The target is an ATP-binding protein from the Nitrospinae/Tectomicrobia group, possibly just one domain of it.

Target sequence: MAGEECPRRFQIEVPSDPAFLRMVRTAVDTLCAVAGMDENGRCMIVLAVDEACANIIRHSYDGAPDKRIICEGRLEEDALSFVLRDFGKKVELSRIQPRELDEVRPGGLGVHFMRKVMDSVEFEDCGADGTCLTMRKRISVAREG

Starting minibinder: QNLWEIIEYVEFFKYFFERFKSYDKGLAIRFIKALLNNEDIELDEEFKEAAEEALKKLEEEAQ

Structure prediction before any mutation:
Amino acid sequence: MAGEECPRRFQIEVPSDPAFLRMVRTAVDTLCAVAGMDENGRCMIVLAVDEACANIIRHSYDGAPDKRIICEGRLEEDALSFVLRDFGKKVELSRIQPRELDEVRPGGLGVHFMRKVMDSVEFEDCGADGTCLTMRKRISVAREG
Amino acid sequence: QNLWEIIEYVEFFKYFFERFKSYDKGLAIRFIKALLNNEDIELDEEFKEAAEEALKKLEEEAQ
């Protein structure tokens, strides 16, 4: 990290309570605005990150409202990235089948939406640091006129 | 030609709108506007009219 400018990022921690997800939505929206994204793009990314948080609450924490969700957003030269960390039940990648996502469209609309909005959506088992969901979106160079 | 995308966005609307209209009206308003302004998606006229009416109601309630 030495010799770099200050990273253009945020990190926040909220309880796994839907009432607190507005804090995440606001932080994500702000970073997208700093990146120069237009209103429609910002809205879609905010929805995708919110849905990822909702999935954590429903599937990792079984609806418990008193667990931890950590959201990091990072603005890089050519991309936005958002990492959600939870400490709930782990999702084994061998159990996730692409065709199952397509076949469970009503129950899988959230994940389908995330994958339609973001350029990549990847889950990683971080061991003692929980499960990390990384979403990346390539961005154009901002602000002309 | 992009009928699959049209069906997907109608389903996304149903999925998000009912939850967000009380959960986060501002985001619901923004989502409807994003759908109506998306030049790559031709929504049928009946859906557009319903979405525009929903948008008007939400904007009035948010004031």
């Amino acid at each position: 990290m030495a010799g770099e400018e200050c990273p253009r990022r945020f990190q926040i921690e909220v309880p796994s309570d839907p009432a607190f997800l507005r804090m995440v939505r606001t932080a994500v929206d702000t970073l997208c605005a700093v990146a120069g994204m237009d209103e429609n793009g910002r809205c879609m990314i905010v929805l995708a990150v919110d849905e990822a948080c909702a999935n954590i609450i429903r599937h990792s924490y079984d609806g418990a409202p008193d667990k931890r969700i950590i959201c990091e957003g990072r603005l890089e030269e050519d991309a936005l990235s958002f990492v959600l960390r939870d400490f709930g039940k782990k999702v084994e990648l061998s159990r996730i089948q692409p065709r199952e996502l397509d076949e469970v469209r009503p129950g899988g609309l959230g994940v389908h939406f995330m994958r339609k909005v973001m350029d990549s959506v990847e889950f990683e088992d971080c061991g003692a640091d929980g499960t990390c969901l990384t979403m990346r979106k390539r961005i154009s160079v901002a602000r002309e006129g | 030609q992009n009928l699959w995308e049209i069906i997907e966005y109608v389903e996304f609307f149903k999925y998000f709108f009912e939850r967000f209209k009380s959960y986060d009206k501002g985001l619901a308003i923004r989502f409807i506007k994003a759908l109506l302004n998306n030049e790559d998606i031709e929504l049928d006229e009946e859906f557009k009219e319903a979405a525009e009416e929903a948008l008007k109601k939400l904007e009035e309630e948010a004031q």

All structures and binding effects here are computed estimates that only experiments could confirm.

## Candidate 1: Asn37Lys

With Asn37Lys in place, the binder is predicted to underperform the incumbent, which for now is the starting design. Asn37, on the binder's second helix, only grazes target Asn40, and lysine finds no lasting partner. Elsewhere, binder Tyr23 loses its hydrogen bond to target Asp50. These small changes do not clearly explain the decline, and Asn37 stays.

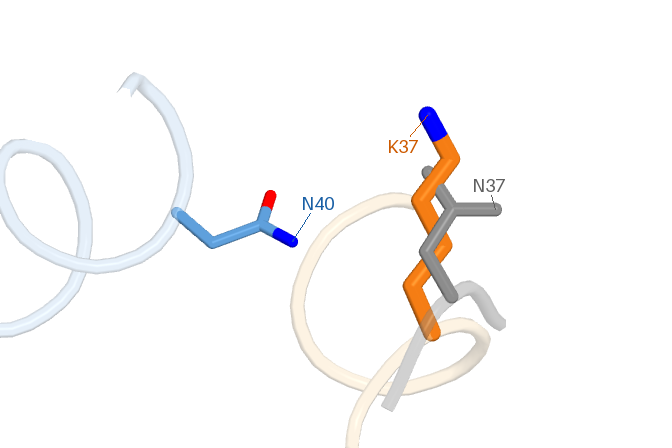
Asn37Lys near target Asn40, with the old side chain gray, the new one orange and the target blue. Dashes in these pictures mark polar contacts in a single prediction; the text goes by what most predictions agree on, which may be fewer bonds.

## Candidate 2: Phe16Leu/Phe20Thr

The Phe16Leu/Phe20Thr variant's predicted affinity stays about level with the incumbent's. On the binder's first helix, Phe16 lies against target Leu47, Glu51 and Phe113, and Phe20 against Leu47 and Asp50. Leucine retains only Phe113, while threonine just brushes Leu47. Binder Glu8 also loses its bonds to target His112 and Lys116. The contacts do not explain why such losses cost so little, and neither substitution is kept.

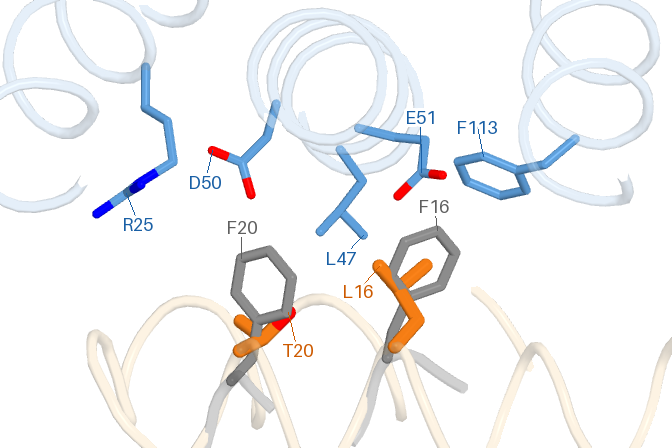
Phe16Leu/Phe20Thr with target Arg25, Leu47, Asp50, Glu51 and Phe113.

## Candidate 3: Gln1Ser/Ala51Leu

The predicted effect of Gln1Ser/Ala51Leu is a large improvement in target engagement. Neither the binder's first residue nor position 51, on its third helix, holds any contact with the target before or after. Leucine might fill out the binder's core and steady its binding helices, but that is conjecture, and neither substitution is tested alone. Both carry forward in the new incumbent.

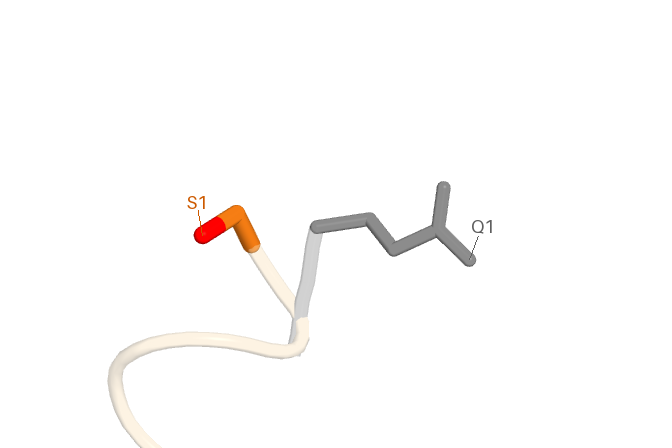
Gln1Ser, with no target residue close enough to be drawn.

## Candidate 4: Arg30Met

All told, the Arg30Met variant is expected to bind far more weakly than the incumbent. Arg30, on the binder's second helix, forms salt bridges with target Asp29 and Glu39, despite the like charge of nearby target Arg42. With methionine, the binder cannot be placed reliably. Methionine is long and flexible but neutral, which suggests that the positive charge is what this acidic spot needs.

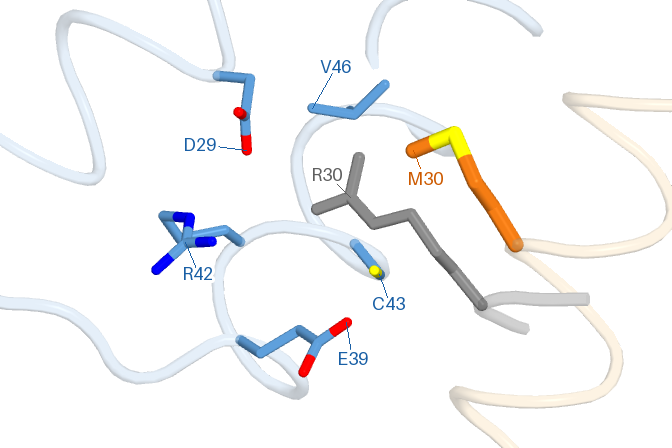
Arg30Met with target Asp29, Glu39, Arg42, Cys43 and Val46.

## Candidate 5: Glu5Thr/Ala34Val

Set against the incumbent, Glu5Thr/Ala34Val comes out roughly tied in predicted binding. Threonine gives up binder Glu5's salt bridge to target Lys116. On the second helix, the bulkier valine extends Ala34's contact with target Asn40 to Cys43 and Met44, and binder Trp4 newly meets target Met44 and Phe113. Added nonpolar contact may offset the lost charge pair, or both may matter little. The incumbent stands.

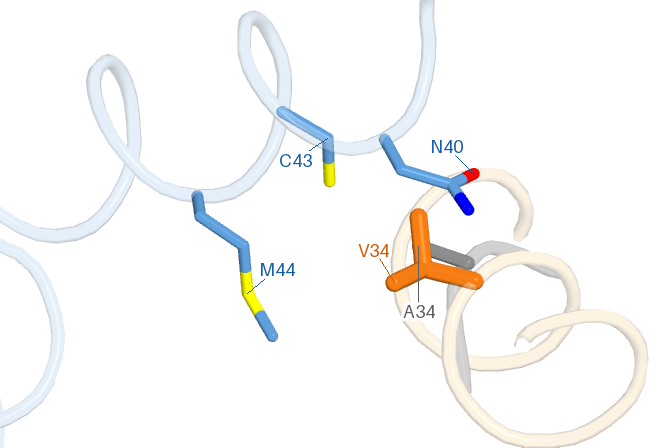
Ala34Val with target Asn40, Cys43 and Met44.

## Candidate 6: Glu8Asp/Asp24Asn

Carrying Glu8Asp/Asp24Asn, the modelled complex appears much less stable than the incumbent's. Binder Glu8 hydrogen-bonds to target His112 and pairs with Lys116, while Asp24, in the loop after the first helix, pairs with target Arg22 and Arg25. The variant has no trustworthy placement. Both substitutions look mild, but one shortens an acid's reach and the other removes a charge, so either could be responsible.

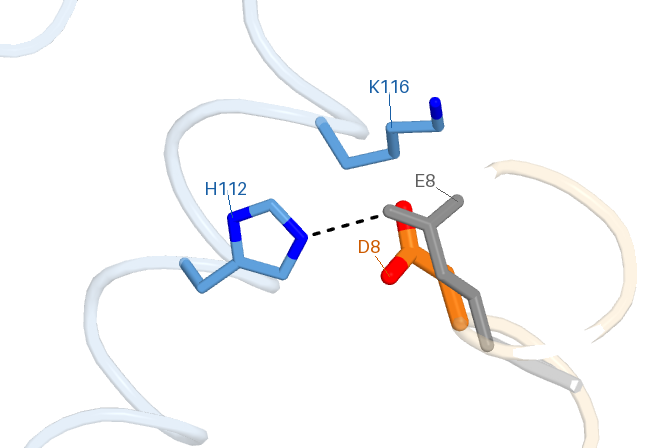
Glu8Asp with target His112 and Lys116.

## Candidate 7: Glu49Lys

With Glu49Lys in place, the binder is predicted to roughly match the incumbent. Position 49 lies on the binder's third helix, and neither side chain engages the target. Reversing a charge away from the interface seems to make little difference here, and Glu49 stays.

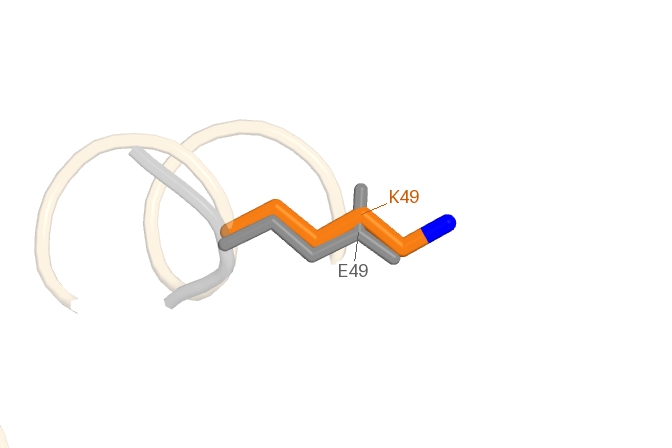
Glu49Lys, with no target residue near enough to appear.

## Candidate 8: Asp24Tyr/Asn37Gln

The Asp24Tyr/Asn37Gln variant's computed affinity sinks far below the incumbent's, and its position on the target is uncertain. Tyrosine puts a bulky, neutral ring where binder Asp24 paired with target Arg22 and Arg25. Glutamine lengthens a side chain that only skimmed target Asn40. The lost charge is the likelier cause, although candidate 1 warns that position 37 can matter too.

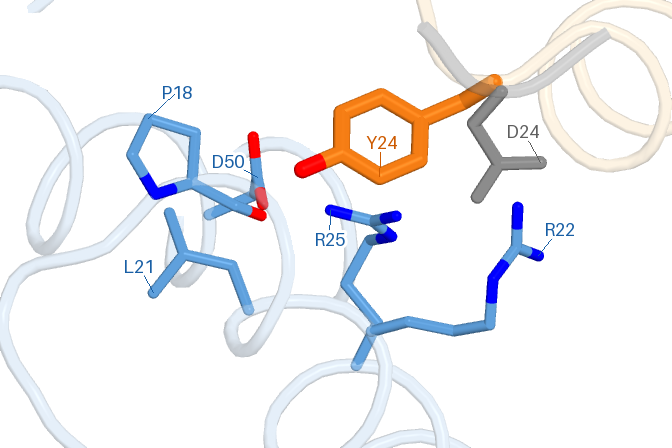
Asp24Tyr, laid onto the earlier design's pose, with target Pro18, Leu21, Arg22, Arg25 and Asp50.

## Candidate 9: Arg30Val/Asn37Gln

The modelled effect of Arg30Val/Asn37Gln is sharply reduced target engagement, with no dependable binding arrangement. Valine is short and nonpolar, so it cannot reproduce binder Arg30's salt bridges to target Asp29 and Glu39. This agrees with the methionine result, though glutamine at the binder's marginal contact with target Asn40 may contribute.

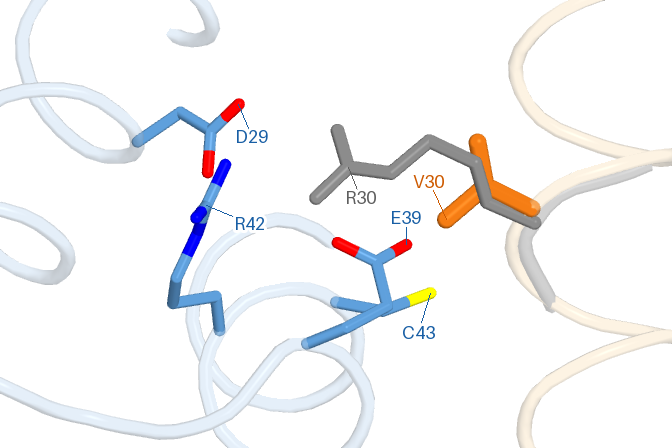
Arg30Val, overlaid on the earlier design's pose, with target Asp29, Glu39, Arg42 and Cys43.

## Candidate 10: Glu8Met/Phe16His

Overall, the Glu8Met/Phe16His variant is predicted to bind far more weakly than the incumbent. Methionine trades binder Glu8's polar bonds for packing against target Leu109, His112, Phe113 and Lys116, while binder Phe12 loses touch with His112 and Lys116. Histidine hydrogen-bonds to target Glu51 but gives up Phe16's contact with Leu47 and Phe113. New contacts apparently do not compensate when a charged site receives a nonpolar residue and a largely nonpolar site a polar one, though the effects cannot be separated.

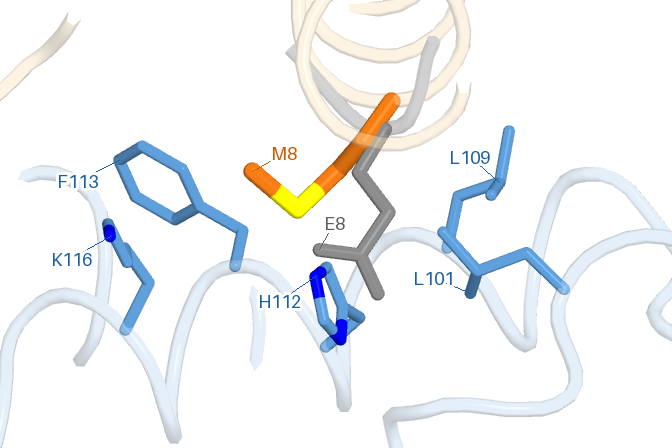
Glu8Met, with the old binder laid onto the new pose, beside target Leu101, Leu109, His112, Phe113 and Lys116.

## Candidate 11: Phe20Val/Asp24Glu

Between Phe20Val/Asp24Glu and the incumbent, predicted binding favors the incumbent by a wide margin. Valine loses binder Phe20's contact with target Leu47 and Asp50. Glutamate keeps the salt bridge to target Arg22 but not to Arg25. The binder shifts, and its Glu8 and Phe12 both let go of target Lys116. Since a small residue at position 20 is tolerated in candidate 2, the longer acid at 24 may be the larger problem.

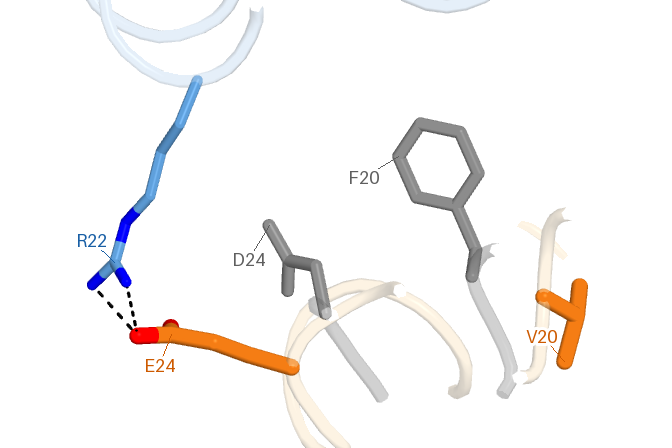
Phe20Val/Asp24Glu, with the old binder laid onto the new pose, and target Arg22.

## Candidate 12: Phe16Tyr

Carrying Phe16Tyr, the predicted complex appears far less stable than the incumbent's, and no convincing placement emerges. The only addition is a hydroxyl on the binder ring that nestles among target Leu47, Glu51 and Phe113. That site probably lacks room for it, or buries it without a well-placed hydrogen-bond partner.

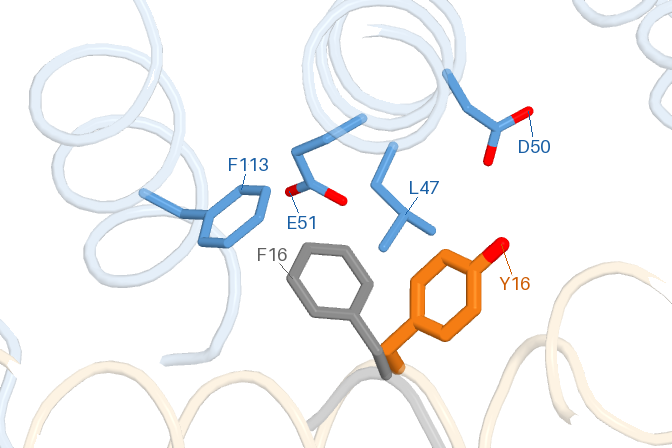
Phe16Tyr with target Leu47, Asp50, Glu51 and Phe113.

## Candidate 13: Tyr23Leu/Asp24Tyr

With Tyr23Leu/Asp24Tyr in place, the binder is expected to underperform the incumbent badly, and its docking is unresolved. Tyr23, ending the binder's first helix, rests against target Pro18 and Arg25 and hydrogen-bonds to Arg25 and Asp50. Leucine's side chain cannot form such bonds, and tyrosine at 24 again removes the charge facing the target's arginines. Either loss could undo this corner of the interface.

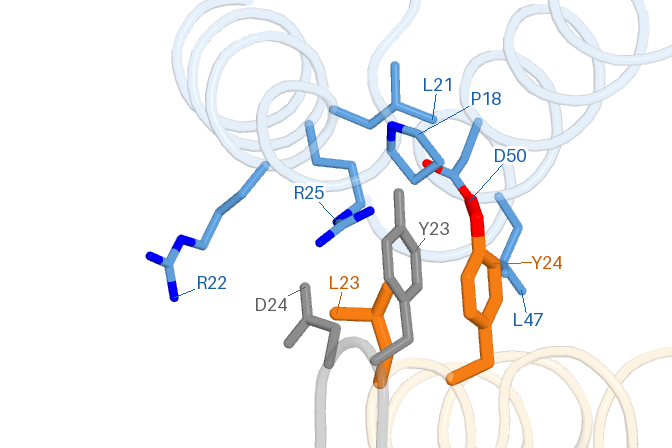
Tyr23Leu/Asp24Tyr with target Pro18, Leu21, Arg22, Arg25, Leu47 and Asp50.

## Candidate 14: Phe16Leu/Arg30Tyr

The Phe16Leu/Arg30Tyr variant's predicted affinity falls well below the incumbent's, with no reliable picture of the complex. Leucine offers target Leu47 and Phe113 less surface than phenylalanine does, and tyrosine cannot form salt bridges with target Asp29 and Glu39. Leu16 is tolerated in candidate 2, whereas losing Arg30 is costly even alone, so suspicion falls mainly on position 30.

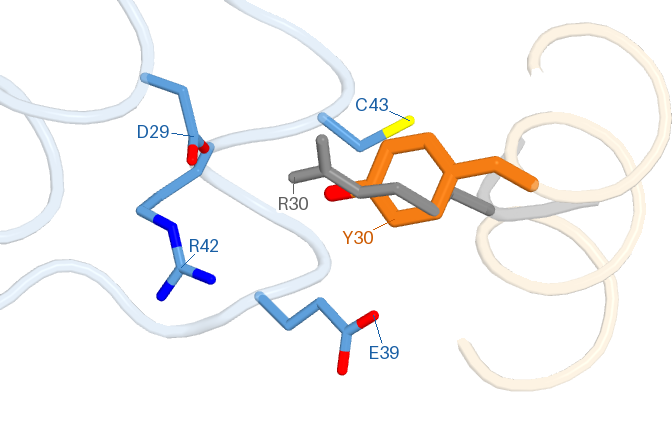
Arg30Tyr with target Asp29, Glu39, Arg42 and Cys43.

## Candidate 15: Glu5Ala/Leu27Ile

The computed effect of Glu5Ala/Leu27Ile is a steep drop in target engagement. Alanine removes binder Glu5's salt bridge to target Lys116. Leu27, on the second helix, touches target Val46 and Leu47, but isoleucine reaches only Leu47, and binder Tyr23 no longer leans against target Arg25. Candidate 5 loses the same salt bridge without a net cost, so isoleucine's branching near the backbone is a plausible, though unisolated, cause.

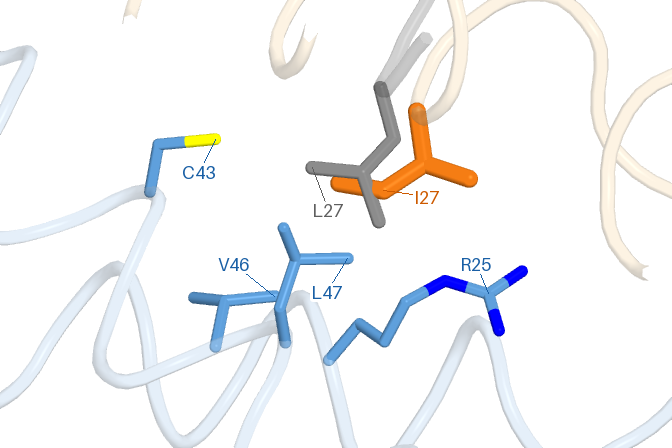
Leu27Ile with target Arg25, Cys43, Val46 and Leu47.

## Candidate 16: Phe20Tyr

On balance, the Phe20Tyr variant is predicted to bind more strongly than the incumbent. The ring keeps its contact with target Leu47 and Asp50, and the new hydroxyl hydrogen-bonds to Asp50, while binder Tyr23 gives up its own bond to that residue. The gain may come from a better-placed bond with no sacrifice of packing. Unlike at position 16, the hydroxyl seems to suit its surroundings. Tyr20 carries forward in the new incumbent.

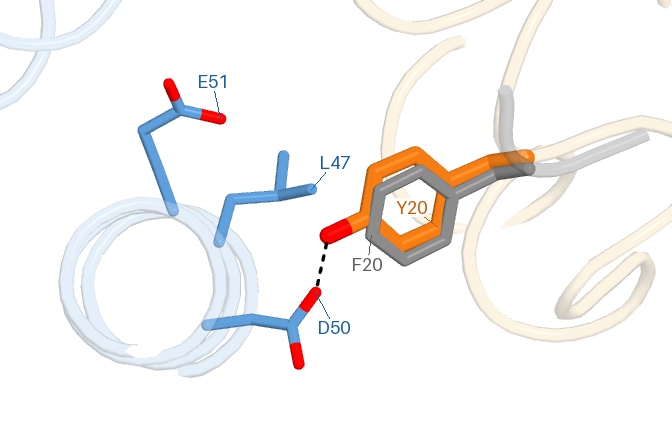
Phe20Tyr with target Leu47, Asp50 and Glu51.

## Candidate 17: Phe16Gln/Lys33Pro

Comparing Phe16Gln/Lys33Pro with the incumbent, the predicted advantage lies heavily with the incumbent, and the variant cannot be positioned with any certainty. Glutamine brings a polar group to the site beside target Leu47 and Phe113. Binder Lys33 has only a glancing contact with target Asn40, but proline lacks a backbone hydrogen-bond donor and could distort the second helix. Either might suffice, and neither is kept.

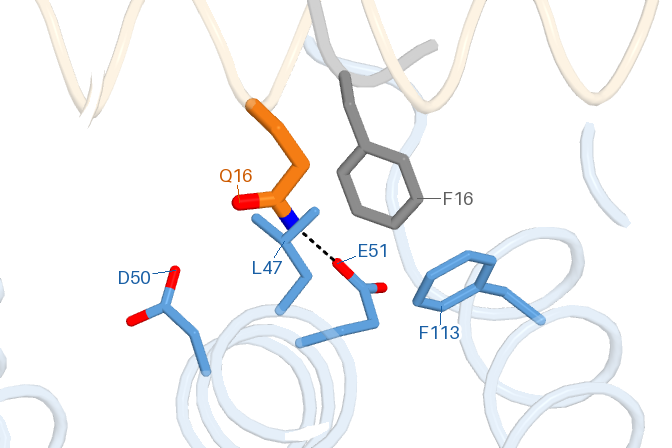
Phe16Gln with target Leu47, Asp50, Glu51 and Phe113.

## What the predictions favor

The best design is candidate 16, carrying Gln1Ser/Phe20Tyr/Ala51Leu. It has a confidently modelled interface and is predicted to bind far better than the starting design.

Final sequence: SNLWEIIEYVEFFKYFFERYKSYDKGLAIRFIKALLNNEDIELDEEFKEALEEALKKLEEEAQ

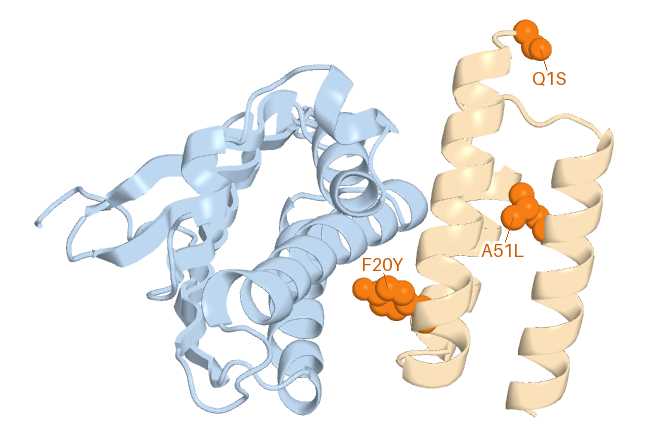
The whole final complex, with the target pale blue, the binder pale orange and side chains that differ from the start as orange spheres.

The predictions favor a nonpolar center with well-matched charges around it. Binder Phe12, Phe16, Leu27 and Phe31 together cover target Met44, Val46, Leu47, Leu109 and Phe113. Position 16 is best left as phenylalanine, with leucine tolerated in one pairing, and position 27 as leucine. Tyrosines suit the places where packing meets a polar partner: binder Tyr15 by target Glu51, Tyr20 by Asp50 and Tyr23 by Pro18 and Arg25.

Around this center, the models favor arginine at binder position 30 for target Asp29 and Glu39, the short aspartate at 24 for Arg22 and Arg25, and glutamate at 8 for His112 and Lys116. Binder Arg19 pairs with target Asp50 and Glu51, though it, like Phe12, Tyr15 and Phe31, is never varied. Away from the interface, Ser1 and Leu51 are worth keeping together.

The predictions argue against neutral residues at 30, polar groups at 16 and lysine at 37. Less firmly, since these changes come only in pairs, they also argue against altering the charge or length of the acids at 8 and 24, replacing Tyr23 or Leu27, and putting proline in the second helix.